# A helical minibinder against a pentapeptide repeat protein

The target was a sequence of eight pentapeptide repeats from Posidoniimonas: MPTCGATQSFNELAPGSLADLTGGEDYSAARFEDDAWGAAPLKQASLEECLLARCDLTAKRLEGVELHECRLDACNLANGRWVKTRVSKSDLVKCRATGLQLIDANLSEVRFTGCKLNLAAVLGAKLRSCVFDKCDLREADFQQVVLTNVTFRGCDLRGARFAGCQQTGLDLRGTHLAGALLEPPMLKKATVDASQLVDLAPLFGLTVRPAE

The starting design was a 94-residue minibinder: NSEEILKYMLELFDKIFIDSKKLSEEEKEKYIQEIAEAFAKLSGKDQAIFMYQIEKRMEKKGLLDSKEYFAFMRKLADYNVYREEQRYEAEEKQ

The site ran across the target's strands and loops, from a small nonpolar patch at A39, A40 and P41, through a polar middle around R61, N79, R81 and Q101, to L119, L123 and the charged loop bearing R138. The binder faced it mainly with helices 3 and 4 and their connecting loop. All structures were computed, and every binding outcome was inferred from them rather than measured.

## Helix 4 beside the target's A59 and N79

The first candidate carried M73->L in helix 4, and predicted affinity increased. Methionine and leucine both only grazed the target's A59, so the contacts did not explain the gain. L73 entered the running best.

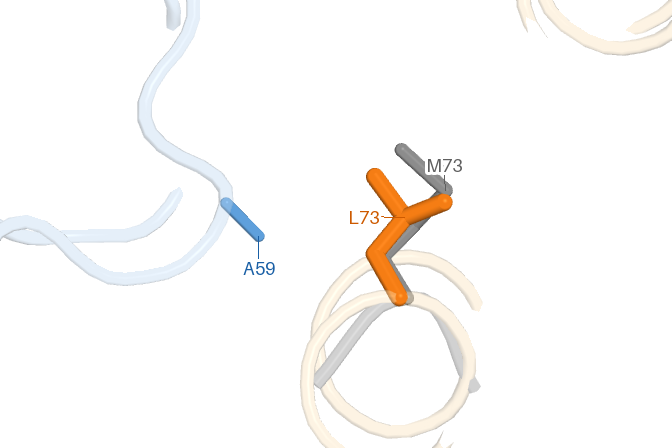
Binder M73->L beside target A59, with the old side chain gray, the new one orange and the target blue. These views use one predicted model apiece and draw its polar contacts as dashes; the description keeps to bonds found in a majority of the models.

A77->G, a turn further along, was predicted to bind far worse. Alanine had rested against the target's A78 and N79, whereas the glycine candidate could not be placed reliably. Losing the methyl group probably removed a close fit and may have loosened the helix. A77 stayed.

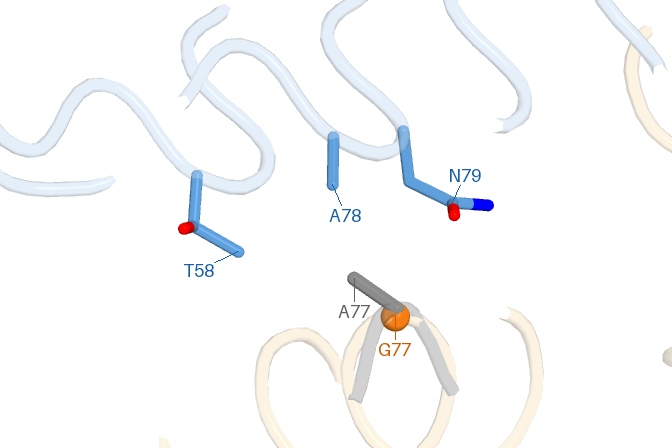
Binder A77->G with target T58, A78 and N79.

## Helix 3 and the target's arginines

With E55->I in helix 3, predicted affinity decreased sharply. Glutamate had formed salt bridges with R61 and R81 on the target's strands, and isoleucine yielded no dependable model of the complex. A hydrocarbon would presumably leave those neighboring positive charges uncompensated, so E55 was retained.

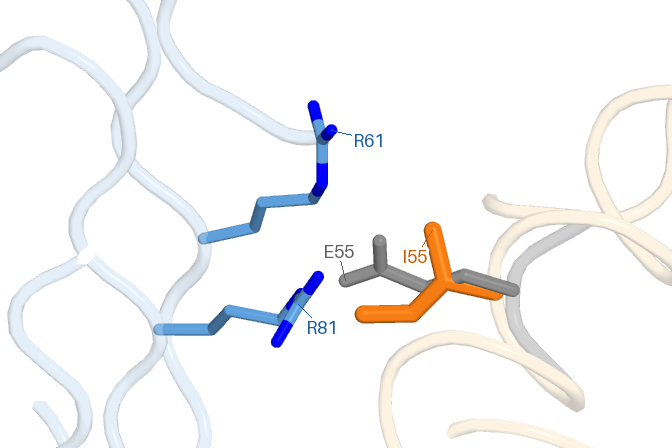
Binder E55->I, laid onto the earlier design's pose, with target R61 and R81.

Pairing G44->Q in helix 3 with E91->Q in helix 4 also greatly decreased predicted affinity. G44 had lain lightly against the target's L119, A121 and D141, while E91 had made a salt bridge to its R138. The new pose was uncertain. Crowding at 44, lost charge at 91 or both could have been responsible, and neither substitution was kept.

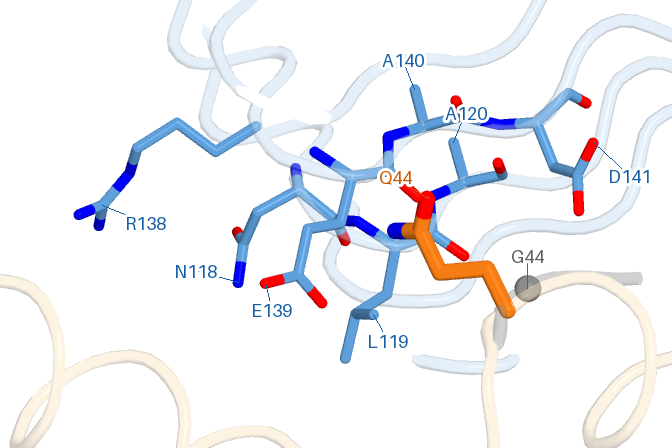
Binder G44->Q, laid onto the earlier design's pose, with target residues including L119, R138 and D141.

## The connecting loop and the target's A39 to P41

D65->T, in the binder's loop, was predicted to bind much worse and was dropped. Threonine lay against the target's A40 just as aspartate had, leaving no lost contact to account for the fall.

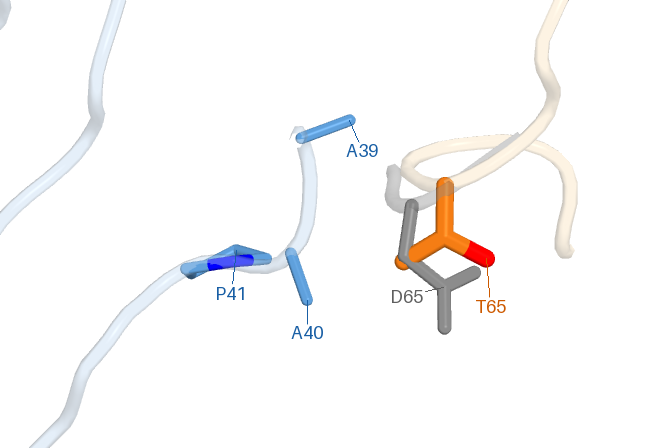
Binder D65->T with target A39, A40 and P41.

Next door, L64->Y decreased predicted affinity. Both side chains met the target's P41. Elsewhere, binder Y52 gained a contact with target R81, and binder E59 a salt bridge with target R61, yet these did not make a better design. The larger ring may have shifted the fit. Leucine remained.

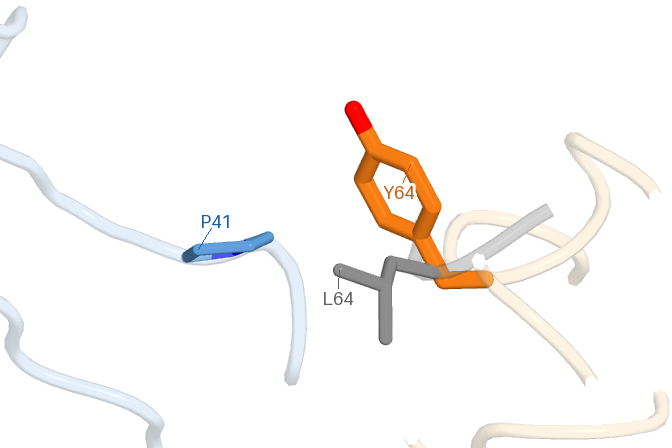
Binder L64->Y with target P41.

The candidate with K67->E, early in helix 4, was predicted to bind better and became the running best. Lysine had made no consistent target contact; glutamate brushed the target's A39, while binder F39 lost contact with target N79. These changes hardly explained the improvement, although an acidic residue often stabilizes the amino end of a helix.

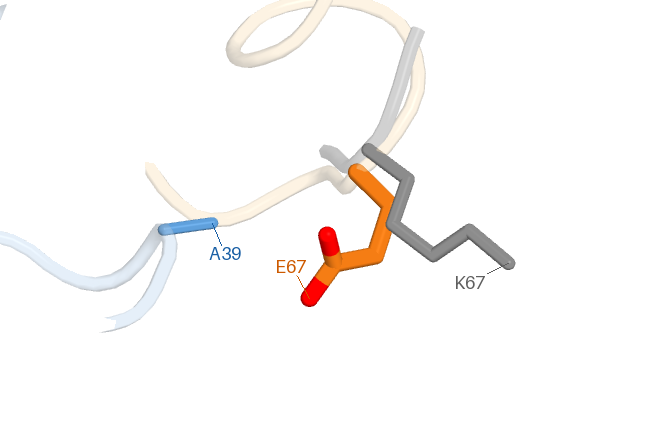
Binder K67->E with target A39.

Back in the loop, D65->S brought a large decrease in predicted affinity and was discarded. Again the contact with target A40 survived. Since both serine and threonine fared badly, branching alone was an unlikely cause; the aspartate's charge or its hold on the loop's shape may have mattered.

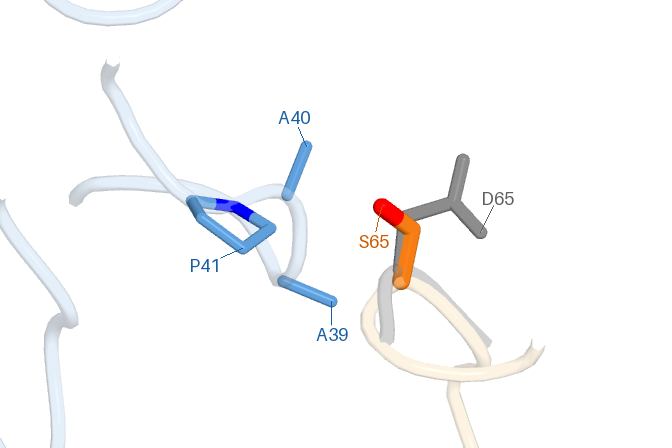
Binder D65->S with target A39, A40 and P41.

## The target's R96 to Q143, and the binder's helix 2

K45->F in helix 3 left predicted affinity about the same. Phenylalanine preserved the backbone hydrogen bond to target D141 and the contact with Q143, and also reached the target's L123. That added nonpolar contact brought no clear benefit, and the running best kept lysine.

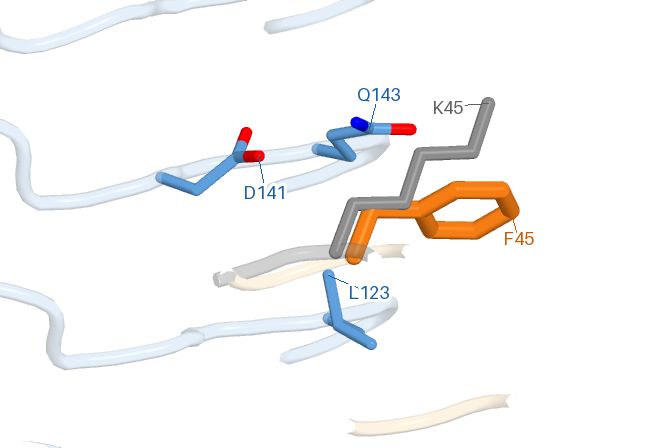
Binder K45->F with target L123, D141 and Q143.

V81->D in helix 4 was predicted to bind far worse. Valine had sat against the target's R96 and T98; aspartate formed a salt bridge to the former and a hydrogen bond to the latter. Binder Y52, L73 and D78 also gained contacts with target R81, A59 and R96, respectively. The contacts thus did not explain the loss, though stripping water from a carboxylate can cost more than its new bonds repay. The candidate was set aside.

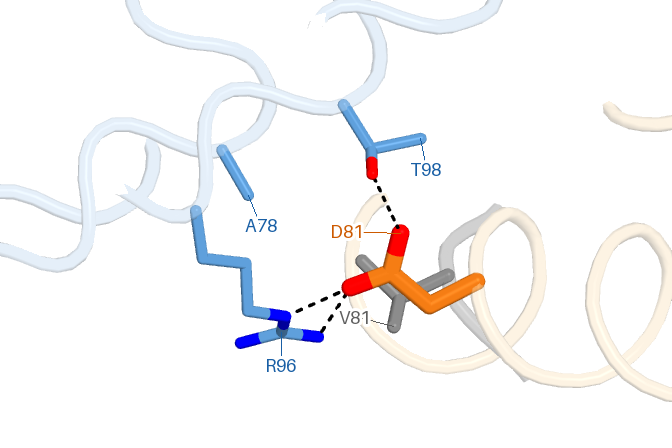
Binder V81->D with target A78, R96 and T98.

Y31->L in helix 2 made no appreciable difference to predicted affinity. Neither residue engaged the target consistently, and tyrosine stayed.

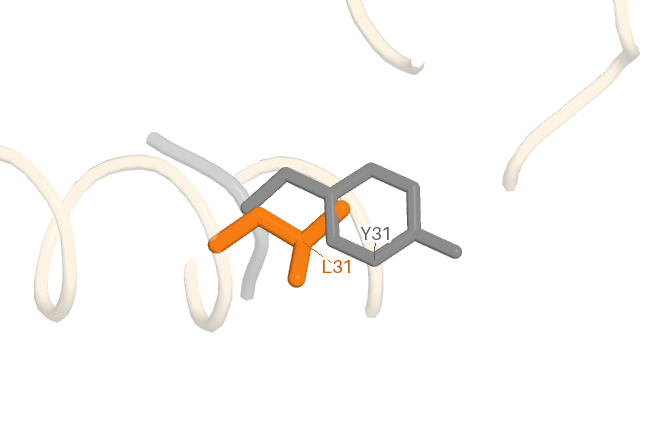
Binder Y31->L, with no target residue near enough to draw.

When G44->A, K45->F and V81->D were combined, predicted affinity increased, and all three joined the running best. A44 settled against the target's L119, which glycine had only skimmed. F45 met the target's L123 and Q143, without the backbone bond to D141, and D81 exchanged valine's packing for a salt bridge to target R96. Binder R83 gained a salt bridge to target E139, while binder Y88 left target N118 and hydrogen-bonded to R138.

Alone, F45 had been neutral and D81 strongly unfavorable, so context mattered. A44 and F45 may together have seated helix 3 on the target's leucines in a way that accommodated the aspartate. G44->A was never tried alone, however, and could not be given sole credit.

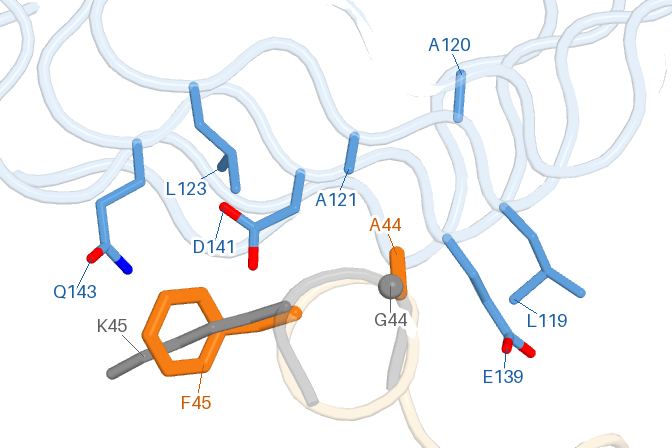
Binder K45->F and G44->A with target residues including L119, A121, L123 and Q143.

## The target's Q101 and the flanks of the site

With M51->T in helix 3, predicted affinity was essentially unchanged. Threonine kept methionine's contact with target Q101 and added a hydrogen bond, and binder A48 also met that glutamine. Meanwhile binder F45 lost target Q143, and binder Y88 lost its hydrogen bond to target R138. Gains and losses may have cancelled, and the running best stood.

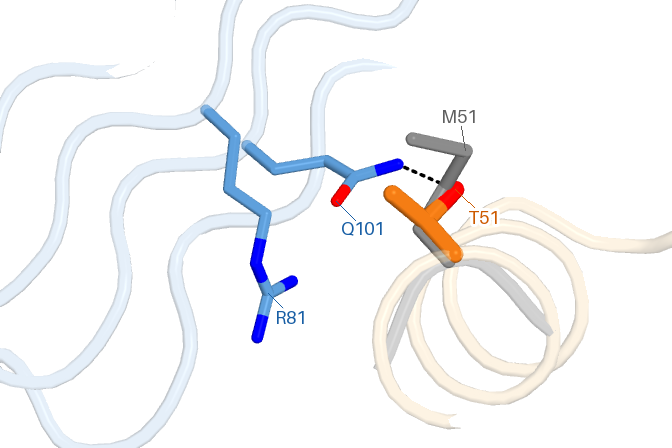
Binder M51->T with target R81 and Q101.

Y88->R, late in helix 4, was predicted to bind about equally well and was not adopted. Tyrosine had hydrogen-bonded to the target's D136 and R138. Arginine formed a salt bridge with D136 but approached the target's positive K116 and R138, and binder R83 lost its bridge to target E139. Repulsion plausibly offset attraction on this mixed-charge patch.

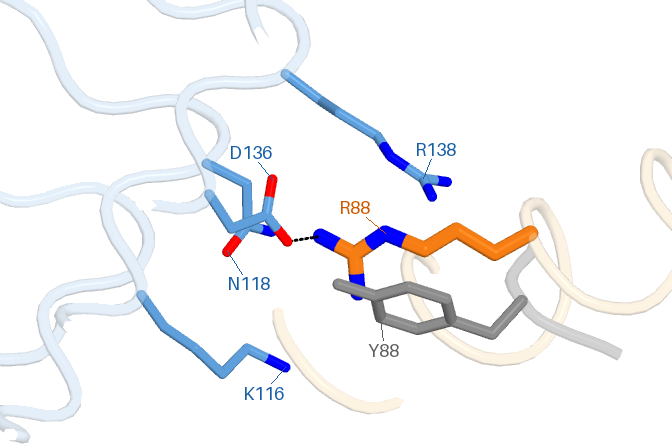
Binder Y88->R with target K116, N118, D136 and R138.

Toward the other end of that helix, F70->S decreased predicted affinity. The ring had covered the target's G38, A39 and A59, whereas serine scarcely reached A39. Binder A48 gained target Q101 and binder R83 lost target E139, but the likeliest cause was the loss of nonpolar cover over these small residues. F70 was kept.

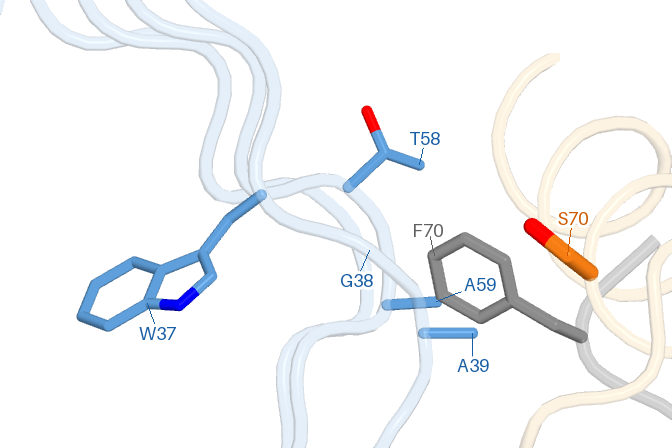
Binder F70->S with target W37, G38, A39, T58 and A59.

M51->T together with L76->V in helix 4 was predicted to bind better, and both were carried forward. T51 again hydrogen-bonded to target Q101. L76 had been at the fringe of target N79, and valine made no lasting target contact. Binder F39, A44 and A48 gained contacts with target N79, A121 and Q101, respectively, while the binder's R83 salt bridge and Y88 hydrogen bond to target R138 disappeared. Because M51->T alone had been neutral, L76->V made the difference in this background, perhaps by letting the helices settle closer. Whether it needed T51 was untested.

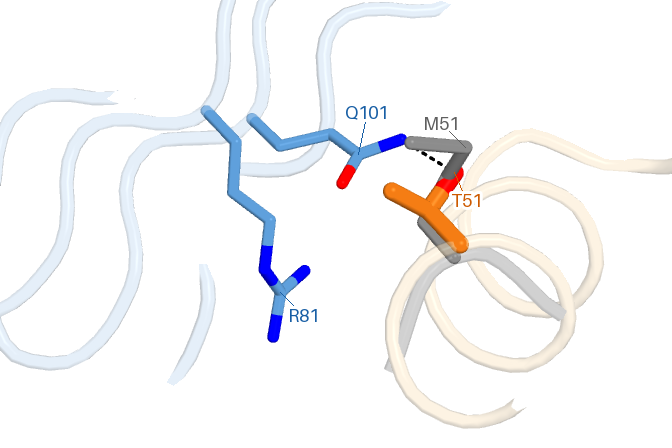
Binder M51->T with target R81 and Q101.

## The whole interface

The best design overall carried G44->A, K45->F, M51->T, K67->E, M73->L, L76->V and V81->D. It had a confidently modelled interface and was predicted to bind far better than the start.

Its sequence was: NSEEILKYMLELFDKIFIDSKKLSEEEKEKYIQEIAEAFAKLSAFDQAIFTYQIEKRMEKKGLLDSEEYFAFLRKVADYNDYREEQRYEAEEKQ

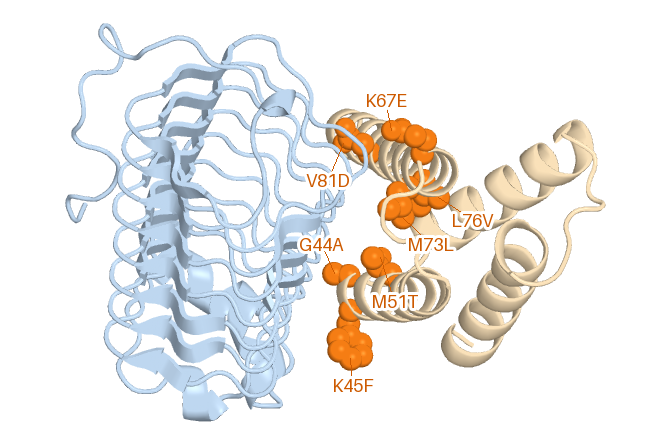
The final complex, with the target pale blue, the binder pale orange and side chains that differ from the start as orange spheres.

The predictions favored a binder with an acid at 55 facing the target's R61 and R81, a broad nonpolar ring at 70 over its G38, A39 and A59, and alanine at 77 against its N79. The binder's loop did best with leucine at 64 and aspartate at 65. Binder R74, N80, E84 and R87 made polar links to target D56, N79, N118 and E139 in both the starting and final designs, but were never varied.

Other preferences emerged only in combination: alanine at 44 and phenylalanine at 45 on the target's leucines, with aspartate at 81 by its R96 and K116; and threonine at 51 on its Q101, with valine at 76. Glutamate at 67 and leucine at 73 helped despite little target contact. The predictions argued against isoleucine at 55, tyrosine at 64, small hydroxyl side chains at 65, serine at 70, glycine at 77, the glutamine pair at 44 and 91, and aspartate at 81 introduced alone.